# Fitting an antibody Fv to thioredoxin-related transmembrane protein 1

The site on the thioredoxin domain of human thioredoxin-related transmembrane protein 1 posed a mixed chemical problem. Aromatic and aliphatic side chains lay beside arginines and exposed backbone, so a binder had to cover greasy surface without leaving polar groups unpartnered.

Target sequence: RRSNVRVITDENWRELLEGDWMIEFYAPWCPACQNLQPEWESFAEWGEDLEVNIAKVDVTEQPGLSGRFIITALPTIYHCKDGEFRRYQGPRTKKDFINFISDKEW

Starting Fv: VH: QVQLVQSGAEVKKPGASVKVSCKASGYTFDEGAINWMRQAPGQGLEWMGWITPFAGFRTYADKFQGRVTFTLDTSISTAYMELSRLRSDDTAVYYCARQVPILFPPFIFEEIWGQGTLVTVSS VL: DVVMTQSPLSLPVTLGQPASISCRSSQSLLADDGNNLLHWYLQKPGQSPQLLIYLASNRASGVPDRFSGSGSGTDFTLKISRVEAEDVGVYYCMQNLYEPYTFGQGTKLEIK

Here is the predicted structure of the unmutated complex.
Amino acid sequence: RRSNVRVITDENWRELLEGDWMIEFYAPWCPACQNLQPEWESFAEWGEDLEVNIAKVDVTEQPGLSGRFIITALPTIYHCKDGEFRRYQGPRTKKDFINFISDKEW
Amino acid sequence: QVQLVQSGAEVKKPGASVKVSCKASGYTFDEGAINWMRQAPGQGLEWMGWITPFAGFRTYADKFQGRVTFTLDTSISTAYMELSRLRSDDTAVYYCARQVPILFPPFIFEEIWGQGTLVTVSS
Amino acid sequence: DVVMTQSPLSLPVTLGQPASISCRSSQSLLADDGNNLLHWYLQKPGQSPQLLIYLASNRASGVPDRFSGSGSGTDFTLKISRVEAEDVGVYYCMQNLYEPYTFGQGTKLEIK
């Protein structure tokens, strides 16, 4: 079964300029990021129905993106629509991610 | 010698708009983000949002959503903040600040602020 | 919004004496990665704010070691071991864990 999480890199980040996104900035060694992974994958299964692209950025492998965003803690989750970012600040569960998008709380 | 130089003081009437410029020098403009803050006379600081010069990604604090716009002119390494439908309580010194992103432990923060731009809104 | 409450709001101090400023947040600033996203700024008279302490306890570049920060969660302290004339100004705590980023009201340090 393929992952529905898009991987954003220093080479393809321009995809973020258009559309509706939920983006996780993470590091593989980060325990909170590891704990988030199953919730994020499960949330991503709903991306098509919610009309939102679900993505992740490995900050340890993407120095260009890591040096150009304000990432002060890991994980950091943003909602992005057409270049306008808003930090997701709710509970980090699939249910709460889905509700955030469905209710347009961004 | 990293430097942010802002445009000069302005006097506006209620209902008008103001556009403050923030010209960067001494570093690669598309590195980091530009934050905008304001400080009313005799008051504390208030964050307005940020913009990333590399892509124009931005966020606005909810209080200013719908009234503030951040733009860029990358050819002259300049960021702009435009605030519309001005009210007397928008009288403040407006600051831009560059924050260099910090990636991994140990986290390192570098911040440079512009000199500030006084905007006075009076009838 | 996260409310940042500083005390005292006015701090007269004798040169060479220690000073201590408290900052309390309405929500924990301890991020999941173990960092406290609480920062301290000094605004000297007639100047822009400048970063002093980041992530609760790290001194920014060029900041003398007489400045130290401590605390975790909701309670934070900035200490100056021996106040000098150049330390006069308004001190702000700021959090950037939650949007909007918010500042404390400021603590005005003066030499008495």
């Amino acid at each position: 079964r393929r992952s529905n999480v898009r991987v954003i890199t220093d080479e393809n980040w321009r995809e973020l300029l258009e559309g509706d996104w939920m983006i996780e900035f993470y590091a593989p060694w980060c325990p909170a990021c590891q704990n988030l992974q199953p919730e994020w994958e499960s949330f991503a299964e709903w991306g098509e129905d919610l009309e939102v692209n679900i993505a992740k950025v490995d900050v340890t492998e993407q120095p260009g993106l890591s040096g150009r965003f304000i990432i002060t803690a890991l994980p950091t989750i943003y909602h992005c629509k057409d270049g306008e970012f808003r930090r997701y600040q709710g509970p980090r569960t699939k249910k709460d991610f889905i509700n955030f998008i469905s209710d347009k709380e961004w | 010698q990293v430097q942010l130089v802002q445009s000069g003081a302005e006097v506006k009437k209620p209902g008008a708009s103001v556009k403050v410029s923030c010209k960067a020098s001494g570093y690669t403009f598309d590195e980091g983000a530009i934050n905008w803050m304001r400080q009313a006379p005799g008051q504390g600081l208030e964050w307005m949002g940020w913009i990333t010069p590399f892509a124009g990604f931005r966020t606005y604090a909810d209080k200013f959503q719908g009234r503030v716009t951040f733009t860029l002119d990358t050819s002259i390494s300049t960021a702009y903040m435009e605030l519309s439908r001005l009210r007397s309580d928008d009288t403040a010194v407006y600051y831009c600040a560059r924050q260099v992103p910090i990636l991994f432990p140990p986290f390192i923060f570098e911040e440079i602020w512009g000199q500030g731009t006084l905007v006075t809104v009076s009838s | 919004d996260v409310v940042m409450t500083q005390s005292p709001l006015s701090l007269p101090v004798t040169l060479g004496q220690p000073a201590s400023i408290s900052c309390r947040s309405s929500q924990s600033l301890l991020a999941d990665d173990g960092n406290n996203l609480l920062h301290w700024y000094l605004q000297k008279p007639g100047q822009s704010p400048q970063l002093l302490i980041y992530l609760a306890s790290n001194r920014a570049s060029g900041v003398p070691d007489r400045f130290s920060g401590s605390g975790s969660g909701t309670d934070f302290t900035l200490k100056i071991s021996r106040v000098e004339a150049e330390d006069v100004g308004v001190y702000y705590c700021m959090q950037n864990l939650y949007e909007p980023y918010t500042f404390g009201q400021g603590t005005k340090l003066e030499i008495k």

Binder residues carry H: or L: for the heavy or light chain, target residues have no prefix, and numbering is sequential along each chain. All structures and outcomes here were predicted by models, and none was checked by experiment.

At the start, CDR-H2 aromatics covered the patch around W13, F69 and F85, while H:R58 paired with the target backbone. The acids H:D30, H:D62, L:E99 and L:D32 formed salt bridges with R68, R86, R87 and R92, respectively.

## H:E31→L + H:F57→I + H:P101→V

Computed binding fell sharply with H:E31→L + H:F57→I + H:P101→V. The isoleucine kept L17, F69 and F85 but lost the phenylalanine's contacts with W13, L16 and G83. The leucine settled against G67 and R68, and the valine only grazed the target. Poorer coverage of the hydrophobic patch was a plausible cost, although the swaps were not separated.

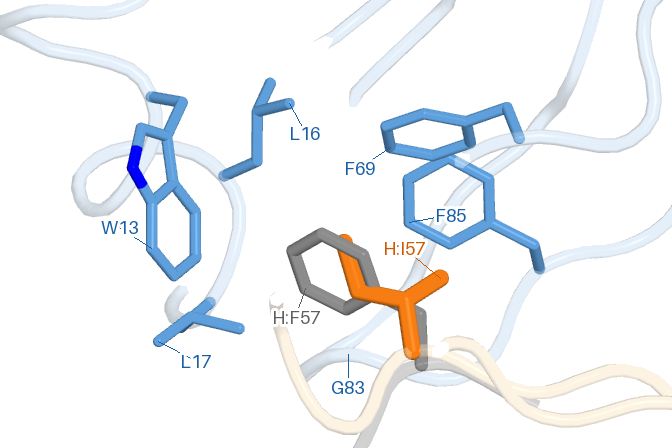
H:F57→I near W13, L16, L17, F69 and F85, with the old side chain gray, the new one orange and target residues blue. Only one of the repeated predictions is pictured each time, with dashes for its possible hydrogen bonds; the description keeps to bonds found in a majority of the models.

## L:D32→M

With L:D32→M, the modelled interface deteriorated severely. The aspartate had rested against A32 and paired with R92, whereas the variant could not be placed reliably. Methionine cannot form a salt bridge, which suggested that this charge pair helped anchor CDR-L1.

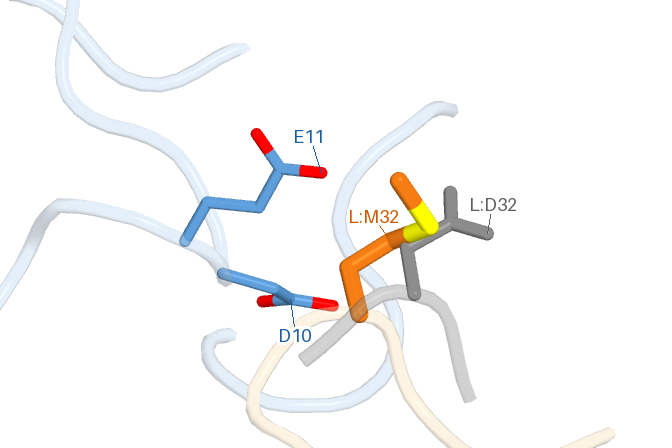
L:D32→M with D10 and E11, the old binder superimposed on the new pose.

## L:N96→S

The swap L:N96→S lowered computed binding. Serine preserved the backbone hydrogen bond to R87 but lost the asparagine's packing against T72. The shorter side chain may have loosened the fit, though heavy-chain contacts shifted too.

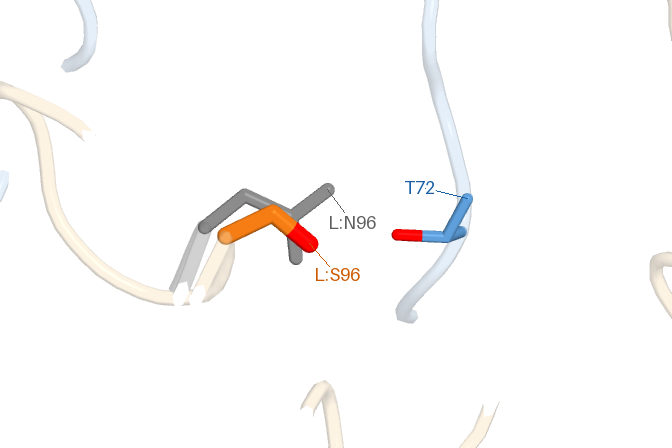
L:N96→S beside T72.

## H:Q99→E + H:V100→I + H:P106→F

The modelled interface deteriorated after H:Q99→E + H:V100→I + H:P106→F. Glutamate, like glutamine, only brushed I70, and the other swapped positions had no lasting target contact. H:P101 gained packing along I70–T72, while H:F104 lost V59 and L:D33 lost A73. An indirect effect through the shape of CDR-H3 seemed possible.

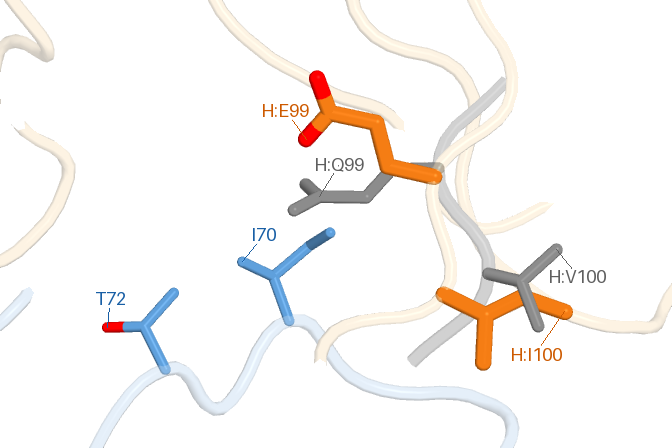
H:Q99→E + H:V100→I with I70 and T72.

## H:E111→M

Computed binding went down with H:E111→M. Neither side chain engaged the target steadily, so direct contacts offered no explanation. Among the shifts elsewhere, H:F57 lost W13 and H:Y60 lost E84.

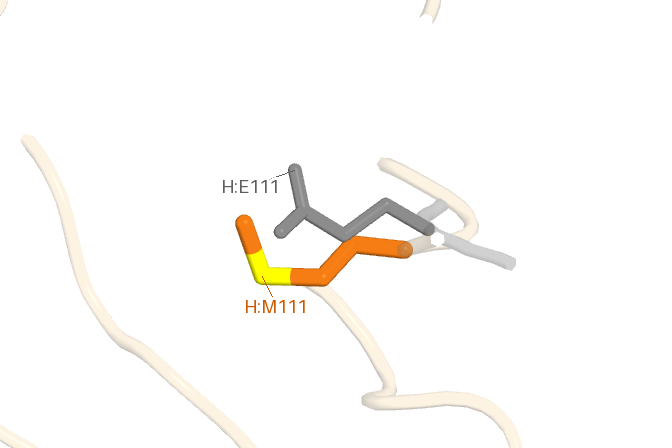
H:E111→M, with no target residue near enough to draw.

## H:E31→K

The charge reversal H:E31→K sent computed binding steeply down. Both residues merely skimmed G67, but neighbouring H:D30 lost its salt bridge to R68, H:W50 lost F85 and H:F54 lost W13. An acid may have been useful near the positive R68 even without touching it, an inference consistent with the earlier variant carrying leucine here.

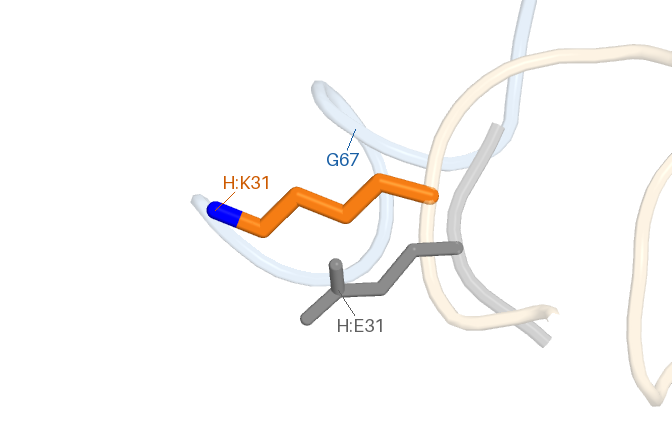
H:E31→K beside G67.

## H:R58→N + H:T59→W + H:P101→K

Together, H:R58→N + H:T59→W + H:P101→K made the modelled interface deteriorate. Asparagine retained the backbone pairing with G83 but lost that with F85, along with the arginine's side-chain bonds to the D82 and G83 backbone. Tryptophan exchanged the threonine's hydrogen bond to the F85 backbone for packing on R86, and lysine reached P63 and G67. The new packing apparently did not repay the lost hydrogen bonds.

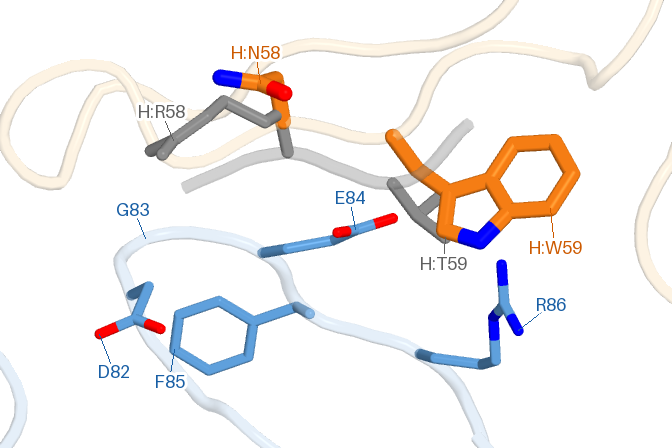
H:R58→N + H:T59→W along D82, G83, E84, F85 and R86.

## H:L103→S + L:D32→K + L:E99→Q

A large drop in computed binding followed H:L103→S + L:D32→K + L:E99→Q. No dependable pose emerged. H:L103 had made no steady contact, but L:D32 and L:E99 had paired with R92 and R87. Reversing one charge and neutralizing the other probably hurt, in keeping with the result for L:D32→M.

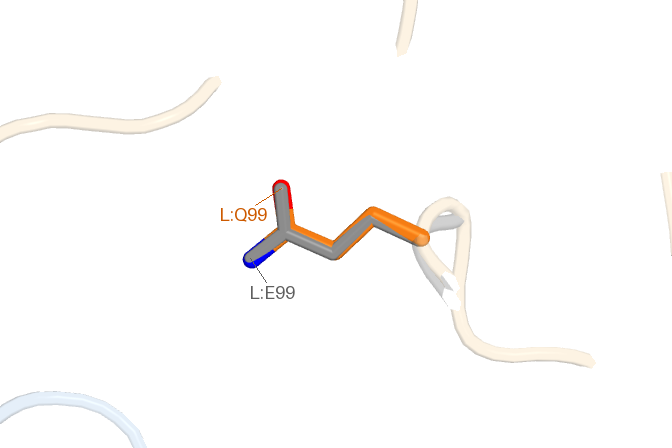
L:E99→Q, with the old binder overlaid on the new pose and no target residue close enough to draw.

## H:N35→Y

On making H:N35→Y, computed binding went down. Tyrosine packed against I70, which asparagine had scarcely reached, but H:F54 lost F69 and H:F57 lost W13 and G83. The larger ring may have gained its contact by displacing CDR-H2. The starting design was still the incumbent.

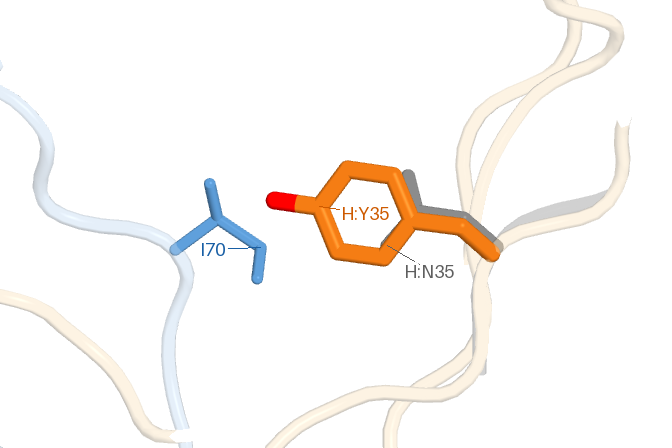
H:N35→Y beside I70.

## H:A55→Y

The modelled interface improved with H:A55→Y, and this variant became the incumbent. Alanine had touched only W13. Tyrosine also reached L65, R68 and F69 and hydrogen-bonded to the L65 backbone. In this background, a ring tipped with a hydroxyl seemed to suit a greasy patch with a polar rim. The salt bridge between H:D30 and R68 disappeared, so it was apparently dispensable.

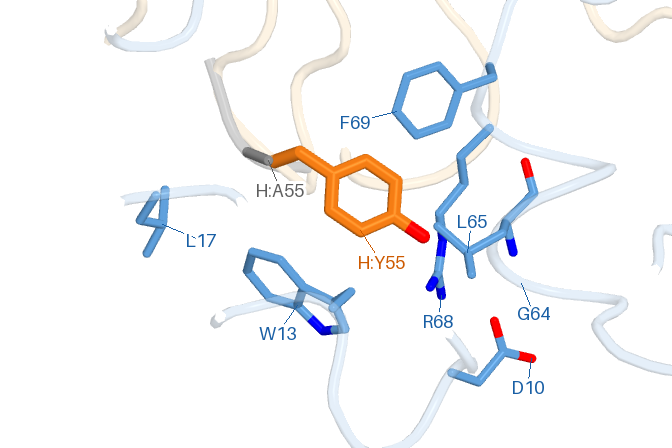
H:A55→Y among W13, G64, L65, R68 and F69.

## H:F57→W

Enlarging the ring through H:F57→W brought computed binding down. Tryptophan kept most of the phenylalanine's partners but traded L17 for L65, while H:Y55 lost F69 and H:W50 lost I70. Taken with the isoleucine variant, this suggested that shape mattered here beyond simple hydrophobicity.

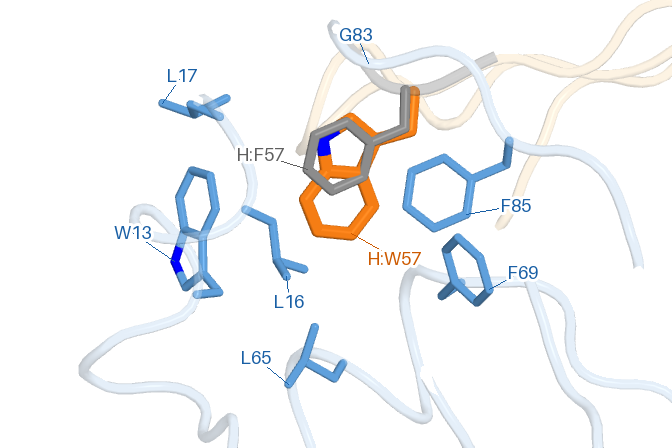
H:F57→W among W13, L16, L17, L65, F69 and F85.

## L:A31→S

Computed binding went up with L:A31→S, which joined H:Y55 in the incumbent. Both alanine and serine made only glancing contact with A73, leaving the gain unexplained. A hydroxyl might have favored the solvation or conformation of CDR-L1.

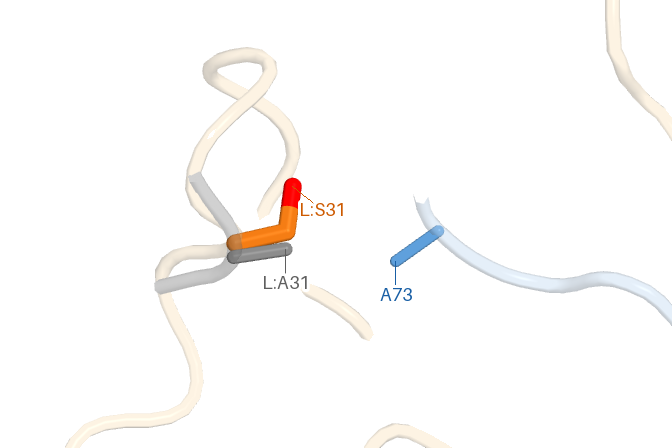
L:A31→S beside A73.

## L:D33→L

The swap L:D33→L left computed binding about level and was not kept. Aspartate's hydrogen bond to the L74 backbone gave way to leucine packing against W29, C30 and L74. Meanwhile, L:E99 lost its salt bridge to R87 and gained a hydrogen bond to Y78, and H:F104 left V59 and T60. Gains and losses appeared to cancel.

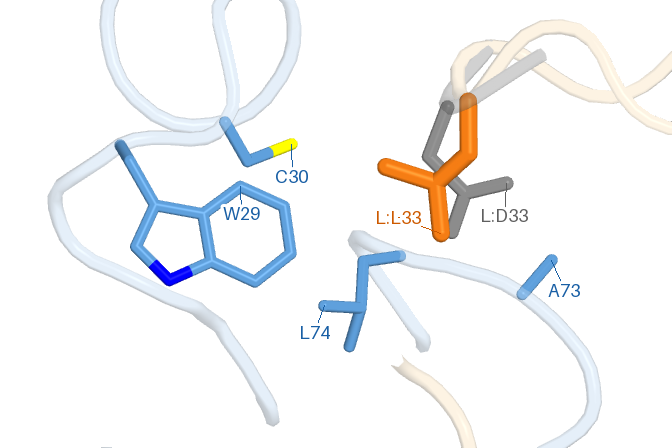
L:D33→L with W29, C30, A73 and L74.

## H:P101→S + H:I102→T + H:P106→Y

With H:P101→S + H:I102→T + H:P106→Y, the modelled interface improved, and all three swaps entered the incumbent. Serine extended the proline's faint contacts to G67 and T72, threonine began to brush S66 and G67, and tyrosine found no stable partner. Elsewhere, H:L103 gained A73, H:R58 regained E84 and L:N96 recovered its backbone bond to R87. Replacing the prolines may have let CDR-H3 settle differently, but no single swap could be credited.

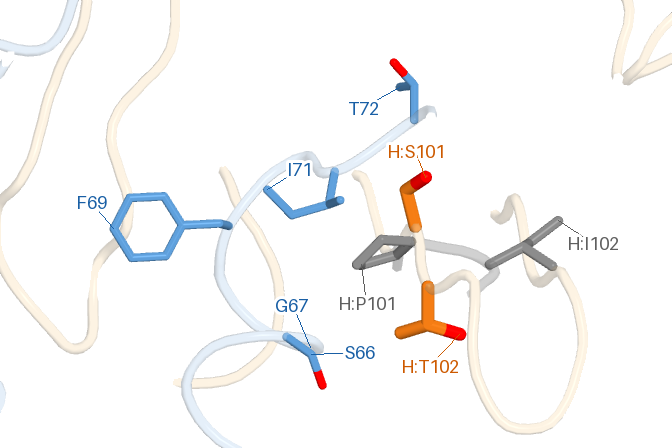
H:P101→S + H:I102→T near S66, G67, F69, I71 and T72.

## H:Y55→A

The reversion H:Y55→A made little difference to computed binding, and the incumbent kept its tyrosine. Alanine held only W13, giving up the ring's wider packing and the hydrogen bonds to the G64 and L65 backbone. However, H:F54 took up contact with L65 and F69, and H:G32 paired with the G67 backbone. Such compensation suggested that the tyrosine's value depended on the surrounding design.

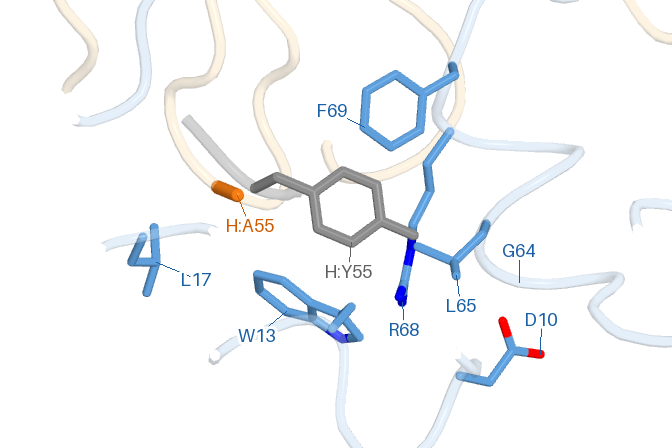
H:Y55→A among W13, G64, L65, R68 and F69.

## H:T52→V

The modelled interface held roughly steady under H:T52→V, so the incumbent stayed. Replacing a hydroxyl with a methyl turned a marginal contact with R68 into packing, while H:F104 gained V59 and H:L103 lost L74. Either small branched side chain seemed acceptable.

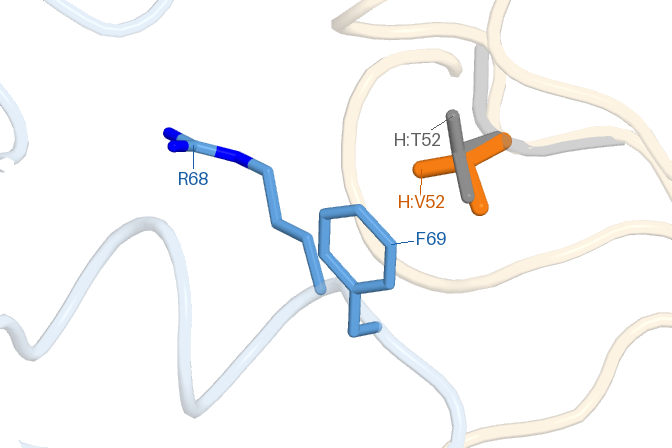
H:T52→V beside R68 and F69.

## The resulting design and what the target wants

The best design carried H:A55→Y + H:P101→S + H:I102→T + H:P106→Y + L:A31→S. Its computed binding was far above that of the start, and its interface was predicted with confidence.

Final Fv: VH: QVQLVQSGAEVKKPGASVKVSCKASGYTFDEGAINWMRQAPGQGLEWMGWITPFYGFRTYADKFQGRVTFTLDTSISTAYMELSRLRSDDTAVYYCARQVSTLFPYFIFEEIWGQGTLVTVSS VL: DVVMTQSPLSLPVTLGQPASISCRSSQSLLSDDGNNLLHWYLQKPGQSPQLLIYLASNRASGVPDRFSGSGSGTDFTLKISRVEAEDVGVYYCMQNLYEPYTFGQGTKLEIK

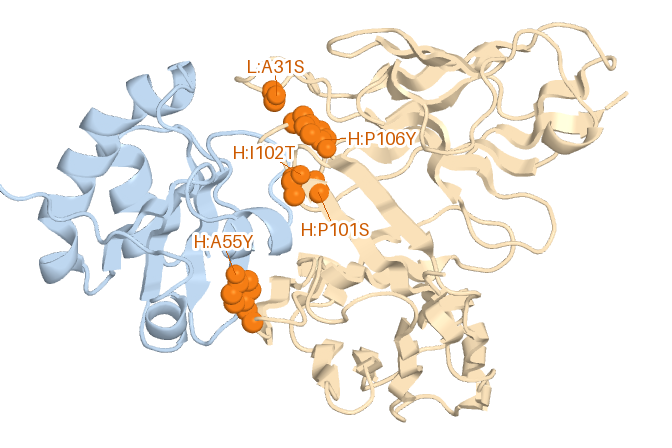
The whole final complex, with the target pale blue, the binder pale orange and side chains that differ from the start as orange spheres.

The predictions favored an aromatic CDR-H2 over W13, F69 and F85, built from H:W50, H:F54 and H:F57. Phenylalanine was the preferred residue at H:57, while tyrosine at H:55 helped in one background and was replaceable in another. Beside them, H:R58 and H:T59 supplied hydrogen bonds to the target's exposed backbone.

They also favored acids near the target's arginines, most clearly L:D32 opposite R92 and H:E31 near R68. L:E99 and H:D62 paired with R87 and R86, though neither was varied alone. Serine was preferred at L:31 and asparagine at L:96. In CDR-H3, H:S101, H:T102 and H:Y106 were favored as a set, with H:L103 lying along I71–L74.

The models argued against replacing the acids at L:32, H:31 or H:111, adding bulk at H:35 or H:57, and disturbing the backbone pairing along G83–F85. Extra packing alone was a poor guide, because a side chain that gained a contact often cost its neighbours theirs.